# Side Chains at the Interface: A Minibinder for a PAS Domain Protein

Our target was a bacterial PAS domain-containing protein.

Target sequence: MASYDIEIILNRQLADCLSIPVFITDTVGNLIFYNEPAEKILGTSFESTGEMPVSEWGTIFKPLDEKGRPLPPEHLPLVKTIHDQLPHHKVFWIESLQGEAEKISVTSYPVIGRTGAFLGAVAIFWENKDS

Starting binder sequence: SYIEEAIEKLTPEEKKELRRALRDQLINMRILAYALRSFKKEGAYIPESVAEDIHRARRRFAEDIVEVHDLAGDGSERPVVLKIKSEIDRVIDQ

A model of the two together, with the target as the first chain:
Amino acid sequence: MASYDIEIILNRQLADCLSIPVFITDTVGNLIFYNEPAEKILGTSFESTGEMPVSEWGTIFKPLDEKGRPLPPEHLPLVKTIHDQLPHHKVFWIESLQGEAEKISVTSYPVIGRTGAFLGAVAIFWENKDS
Amino acid sequence: SYIEEAIEKLTPEEKKELRRALRDQLINMRILAYALRSFKKEGAYIPESVAEDIHRARRRFAEDIVEVHDLAGDGSERPVVLKIKSEIDRVIDQ
Repeated sequence: MASYDIEIILNRQLADCLSIPVFITDTVGNLIFYNEPAEKILGTSFESTGEMPVSEWGTIFKPLDEKGRPLPPEHLPLVKTIHDQLPHHKVFWIESLQGEAEKISVTSYPVIGRTGAFLGAVAIFWENKDS
Repeated sequence: SYIEEAIEKLTPEEKKELRRALRDQLINMRILAYALRSFKKEGAYIPESVAEDIHRARRRFAEDIVEVHDLAGDGSERPVVLKIKSEIDRVIDQ
């Protein structure tokens, strides 16, 4: 049974208060929580799935560039934040469970604990409408 | 969710740790708010509903910090602290 820092637990509380999809990772990129809006996108609850490494969520999420080609995990804002511990923002596409491409905006940020320790990272995302 | 389970198991020293963690969470939310403001200045699409959700969540955590400070200050439990403990008890995996 994994023990999480309180700061990570508090970020899970934050994620449950938001109406938009949220991903939370540990310091190496394992997805350790996602909220109910994100469950609707992935088609399964976090309780059923459990934790997964970046190699799984980075491809299960099905991120695409503007030409519909797979976007490598290292180009994802959440992965960039894990690497440099800075906020990142990117617009890209995901394939919905119905097979439709959805344009999203993603903002990622680090979870910083006491004395500046890096504890994990968070991504929030929402539909990007051009009209 | 998971936060509620954590409070049930807390000693007085662990409640002080929770207060510190809530303050650190408020700092992390400032990082998010600053990042969103900066990205918006650069032209990022950030809907008002997203900003409102984050503002609401940040205000809630600021209120939680006040309640935890009151507990640590006199050591007694108050009804609002029991509500926070109930919320956190459901979060901790144990």

Every structure and every effect on binding described here came from a computer model's prediction and assessment of the interface, and none was measured.

## The binder's second and third helices

Trial 1 combined D24A and F39Y, giving a better predicted binder. On the binder's second helix, D24 had hydrogen-bonded to the backbone of target R114, but it also sat near the negative charge of target E7. Alanine gave up the bond, removed that likely repulsion and rested against target G113 and R114. Meanwhile, Y39 added hydrogen bonds to the backbone of target P87 and H88. Either substitution could have been responsible, and both were carried forward.

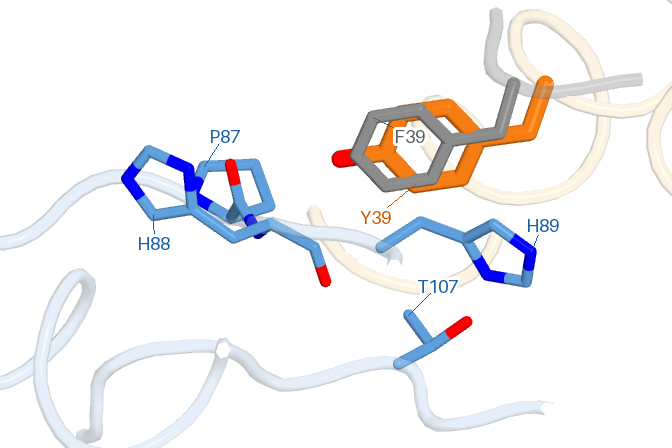
F39Y beside target P87, H88, H89 and T107, with the old side chain in gray, the new one in orange and target residues in blue. Throughout, dashed lines are the polar contacts of just the one model drawn; the text counts only contacts that most of the models share.

Trial 2, D53E on the third helix, also produced a better predicted binder and was kept. Both acids hydrogen-bonded to the side chain and backbone of target S19, while the packing moved from target L18 to S19. Perhaps the longer glutamate reached more comfortably, although such similar contacts offered little explanation.

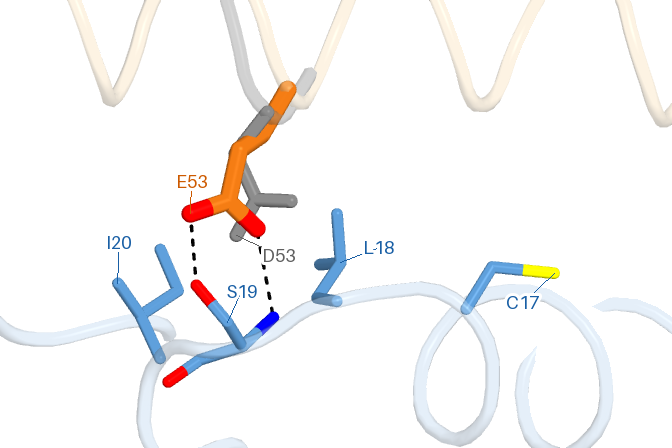
D53E with target C17, L18, S19 and I20.

With Q25Y and A57M, trial 3 was a much poorer predicted binder than the best design so far. Binder Q25 had lain against target L10 and hydrogen-bonded to target N11; tyrosine touched both but made no such bond. Binder A57 had only grazed target L14 and L18, whereas methionine pressed against L14 and C17. The lost bond or the added bulk at either site may have been costly, and the pair was dropped.

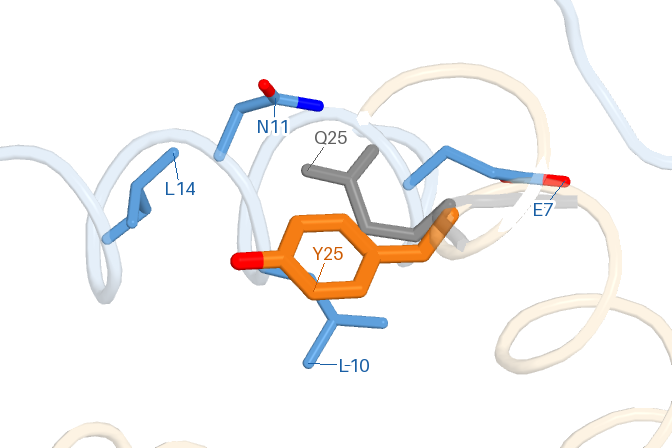
Q25Y near target E7, L10, N11 and L14.

Trial 4 tried N28M alone, and the result was a far poorer predicted binder. Binder N28 had fitted against target V111 and I112 and hydrogen-bonded to the backbone of I112. With methionine, the model could not place the binder reliably. A short amide can satisfy an exposed backbone group in a way that methionine cannot, which suggested that N28 was an anchor. It stayed.

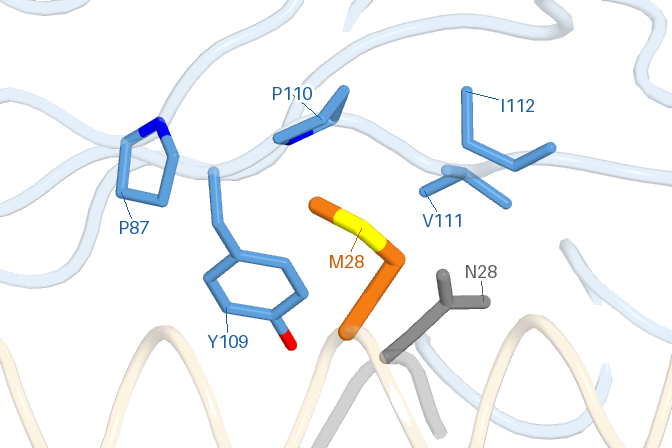
N28M with target P87, Y109, P110, V111 and I112.

## The binder's loop and the flanking helices

In trial 5, Y45L gave a comparable predicted binder and was not adopted. In the loop between the second and third helices, Y45 had rested on target W126 and N128. Leucine lost that packing but preserved the backbone hydrogen bond to W126, so the main chain may have mattered more here than the ring.

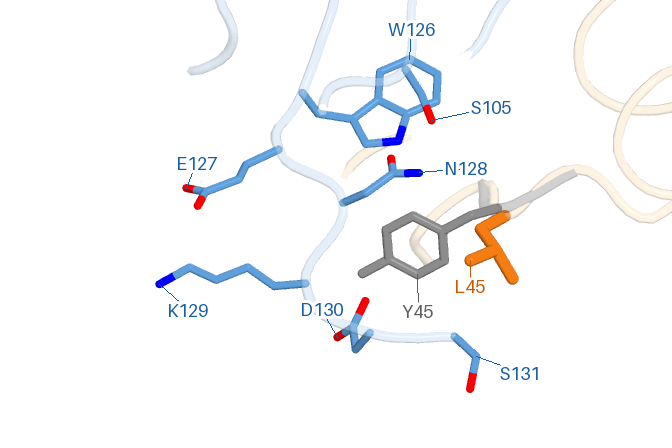
Y45L near target S105 and the stretch from W126 to S131.

L36Q, in trial 6, made a much poorer predicted binder. From the second helix, L36 had nestled against target T107 and W126, and with glutamine there was no dependable bound arrangement to inspect. A polar amide was probably ill suited to a spot where a hydrophobic side chain had covered the target's strands. Leucine was retained.

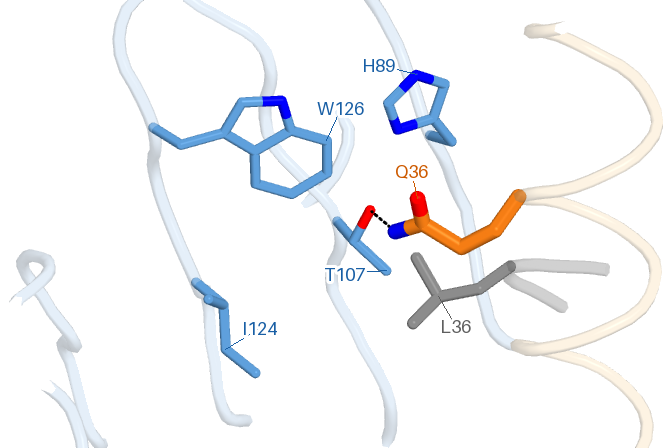
L36Q with target H89, T107, I124 and W126.

Trial 7 paired Q25K with I54V and yielded a far poorer predicted binder, so neither was kept. Lysine still lay against target L10 but lacked the hydrogen bond to N11. Valine, a carbon smaller than isoleucine, hardly reached target L18. Binder A24 also traded target G113 and R114 for E7. Notice that both replacements of Q25 lost the same bond, although neither was tested alone.

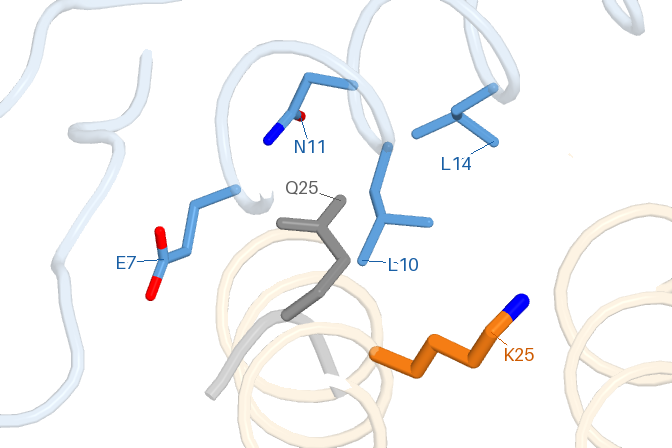
Q25K beside target E7, L10, N11 and L14.

Trial 8 introduced E17Y and Y45M, and this too was a much poorer predicted binder. Binder E17 exchanged its salt bridge with target R114 for tyrosine packing against I6 and R114. In the loop, M45 scarcely met target W126 and lost the backbone hydrogen bond that leucine had preserved. Either loss could have mattered, and extra packing by binder I54 and F61 did not compensate. Both substitutions were discarded.

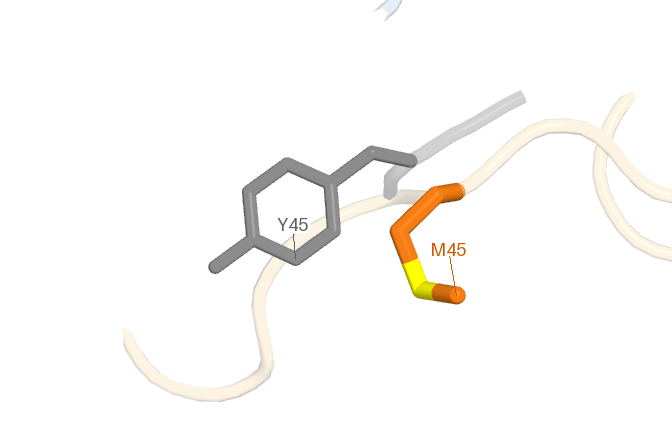
Y45M, with the old binder overlaid on the new pose and no target residue near enough to draw.

## Along the target's N-terminal helix and the loop after it

Trial 9 made the substitution F61Q, giving a better predicted binder that became the best design so far. On the third helix, F61 had simply leaned on target L10. Glutamine maintained that contact and added a hydrogen bond to the L10 backbone, a plausible source of the gain. Packing also shifted elsewhere: binder I54 took over from V50 against target I20, for example, and binder L22 left target L10.

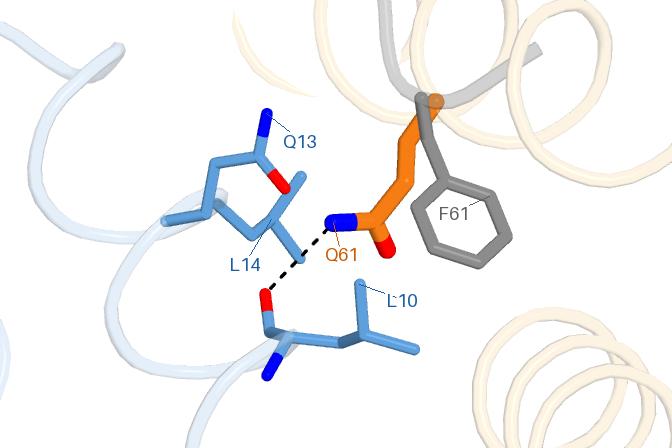
F61Q with target L10, Q13 and L14.

Trial 10 reversed two charges through E17R and E53K, and the design was about as good a predicted binder as before. Binder R17 put a positive charge beside target R114, where the salt bridge had been. Binder K53 lost the hydrogen bonds to target S19 and lay against I20, while binder A57 gained contact with target L18. Those polar interactions apparently were dispensable in this combination. The pair was not carried forward.

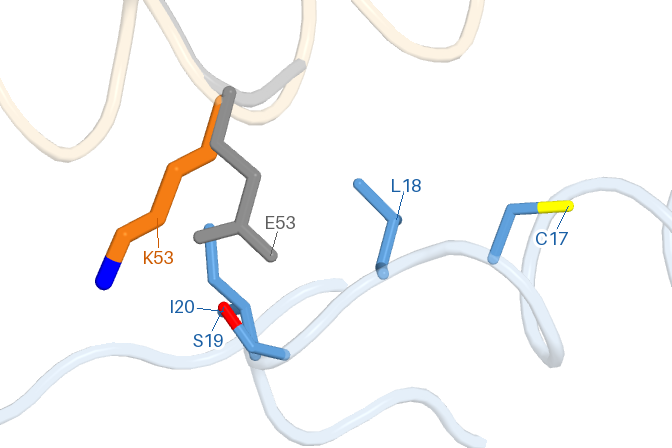
E53K near target C17, L18, S19 and I20.

After K16R in trial 11, we had neither a better nor a poorer predicted binder. Neither side chain made steady contact with the target from this second-helix position, and the charge was conserved. The neighboring E17 lost its packing against target R114 without evident cost. Lysine stayed.

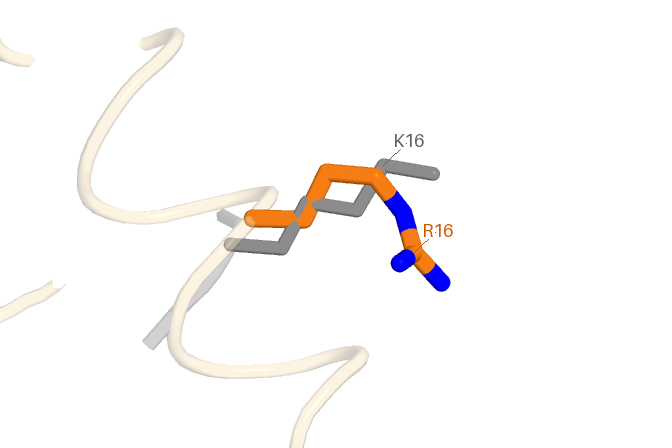
K16R, with no target residue close enough to show.

Trial 12, E53I, gave a far poorer predicted binder and was rejected. Isoleucine touched target L18 but could not hydrogen-bond to S19, and the binder shifted on the target. Binder I54 came away from target I20 and I124, and binder Q61 lost its bond to target L10. Since lysine had been tolerated without the S19 bonds, the likelier problem was isoleucine's branched, hydrophobic shape.

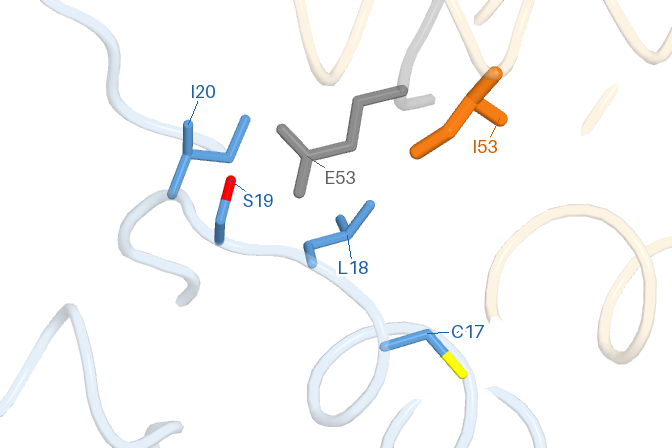
E53I beside target C17, L18, S19 and I20.

With L18M, trial 13 was an essentially equivalent predicted binder. On the second helix, L18 had only brushed target I6, and methionine reached far enough to pack against it. Fuller contact at this edge of the interface brought no apparent benefit, so leucine remained.

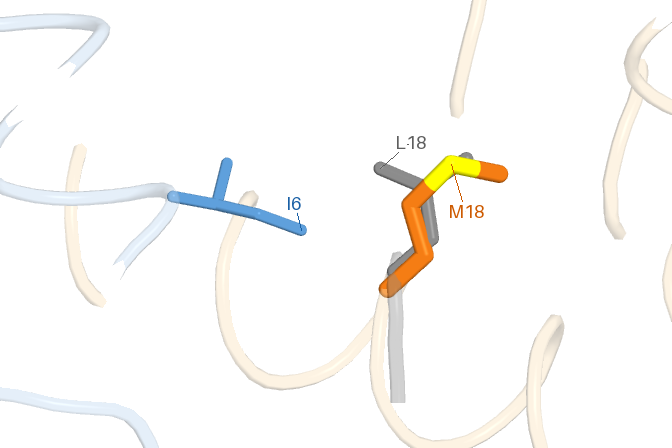
L18M with target I6.

## Around the target's H88 and H89

Trial 14 combined M29L with Y39F and produced a similar predicted binder. Binder M29 had no stable contact in the best design so far, and leucine just grazed target L14. Binder F39 lost the hydrogen bonds to the backbone of target P87 and H88, but its ring covered P87, H88, H89 and T107. The hydroxyl therefore looked optional. Neither substitution was taken from this trial.

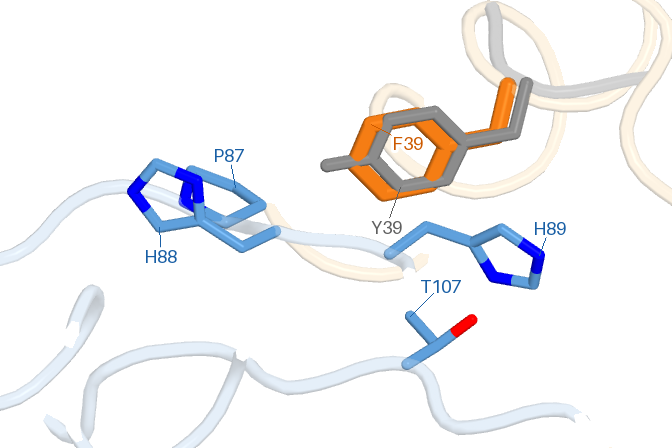
Y39F with target P87, H88, H89 and T107.

In trial 15, A44Y left the design no better or poorer as a predicted binder. Alanine in the binder's loop already touched target H89, and the much larger tyrosine found no further partner. There seemed to be room for a ring but little use for one, and A44 was kept.

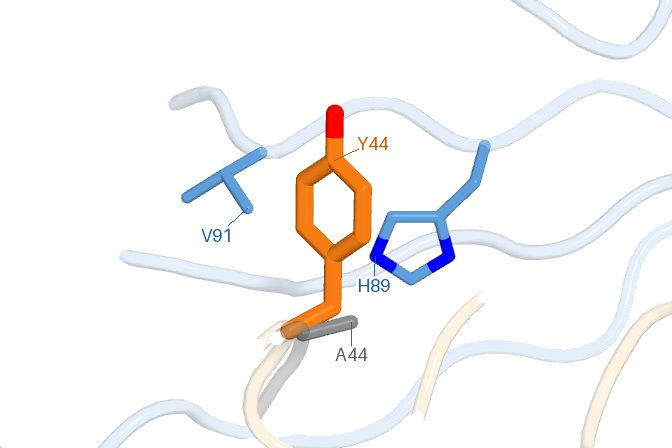
A44Y near target H89 and V91.

Trial 16 put Y39F together with R58V, and the outcome was a better predicted binder. Binder F39 again gave up the hydrogen bonds while covering the same target patch. On the third helix, R58 had lain against target L14, which valine hardly touched. Binder M29 now packed against target L14 and Y109, although binder E17 and N28 lost some packing. The smaller valine may have let M29 settle in, but R58V was never tested alone. Both substitutions entered the best design so far.

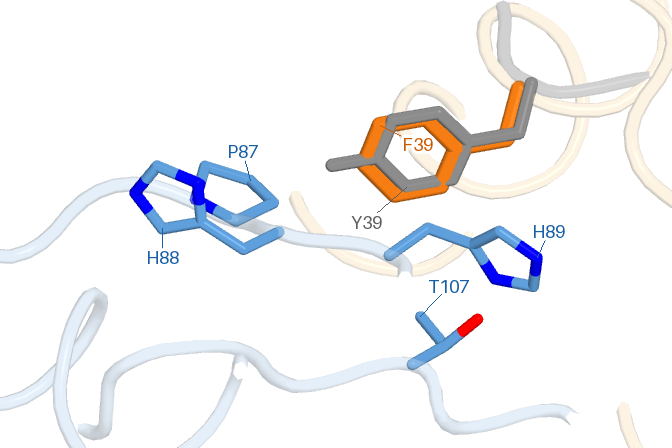
Y39F against target P87, H88, H89 and T107.

## The target's loops at S19 and R114

Trial 17, E53D, gave an equally good predicted binder, near enough, and glutamate stayed. Aspartate preserved the hydrogen bonds to target S19 and the contact with L18, while binder A57 and Q61 gained packing on target L18 and L14, respectively. Recall that glutamate had been preferred in trial 2; its advantage seemed to depend on the surrounding sequence.

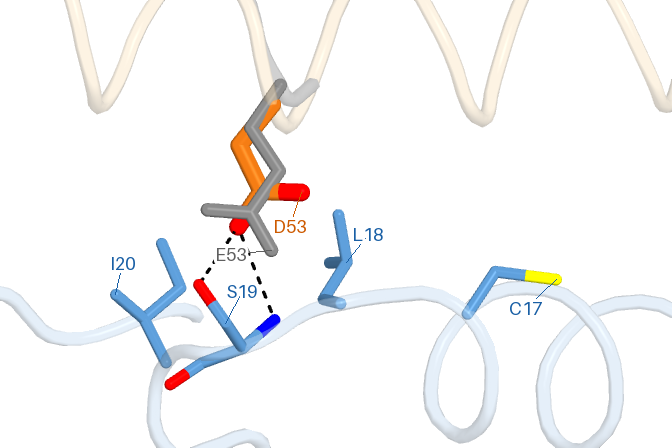
E53D with target C17, L18, S19 and I20.

E53S followed in trial 18 and made a comparable predicted binder. Serine only skimmed target L18 and S19, without the hydrogen bonds, and binder N28 regained its packing on target I112. This supported the idea that isoleucine's cost had come from something beyond the missing bonds. Serine was not adopted.

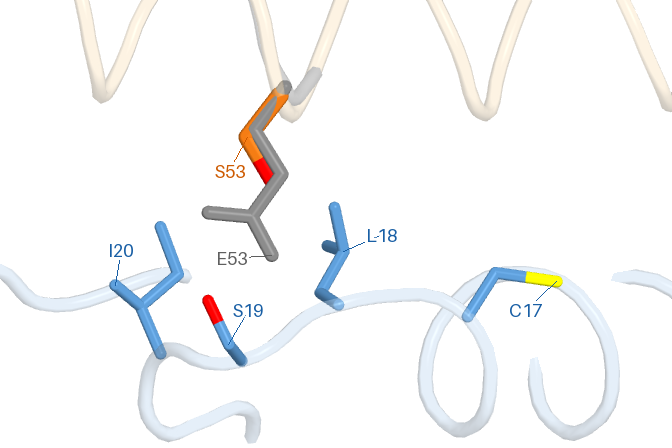
E53S near target C17, L18, S19 and I20.

In trial 19, A24Q resulted in much the same quality of predicted binder. Alanine had touched target G113, and glutamine extended that contact to I112 and R114, while binder N28 lost its packing on target V111. The gain and loss may have offset each other, and alanine remained.

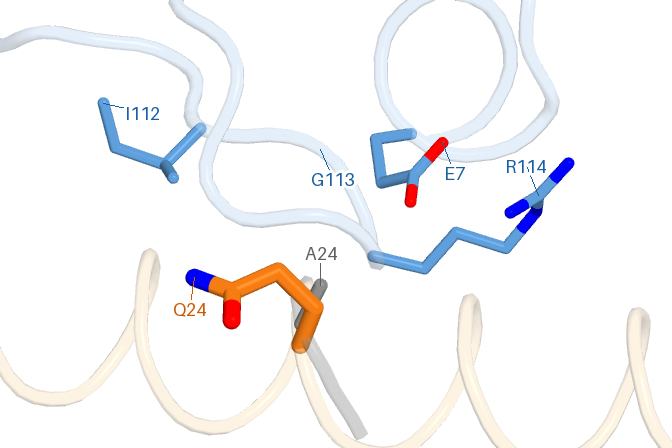
A24Q beside target E7, I112, G113 and R114.

## The whole interface

The best design overall came from trial 16 and was a far better predicted binder than the start, with a confidently modelled interface. It carried D24A, D53E, R58V and F61Q, and position 39 had returned to phenylalanine.

Final binder sequence: SYIEEAIEKLTPEEKKELRRALRAQLINMRILAYALRSFKKEGAYIPESVAEEIHRAVRRQAEDIVEVHDLAGDGSERPVVLKIKSEIDRVIDQ

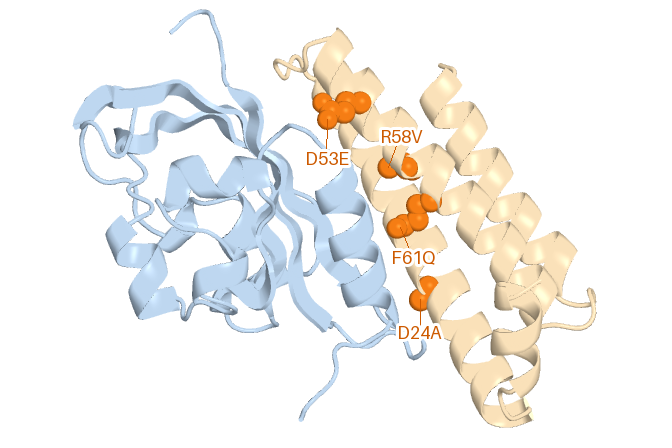
The final complex, with the target in pale blue, the binder in pale orange and side chains that differ from the start as orange spheres.

So what did this target want from a binder? The predictions favored hydrophobic packing supported by well-placed amides. The clearest cases were binder L36 against target T107 and binder N28 bonding to the backbone of target I112. Glutamine was preferred to phenylalanine at binder position 61, beside target L10, and paired substitutions suggested keeping Q25 for its bond to target N11.

Around these, binder M29, L32 and I54 covered target L14, I20, Y109 and I124. Either aromatic ring tried at binder position 39 suited the patch near target H89. The binder's loop lay against target W126, where tyrosine or leucine at position 45 preserved the backbone bond. Binder position 24 did well with a neutral side chain, and position 53 accepted several polar ones. Valine at 58 was favored as part of a pair.

The predictions argued against methionine at binder position 28, polar glutamine at 36 and isoleucine at 53. Less certainly, they discouraged an acid at 24 near target E7, extra bulk at 57 and a shorter side chain at 54. Larger side chains at positions 18 and 44 were tolerated but brought no predicted gain in binding.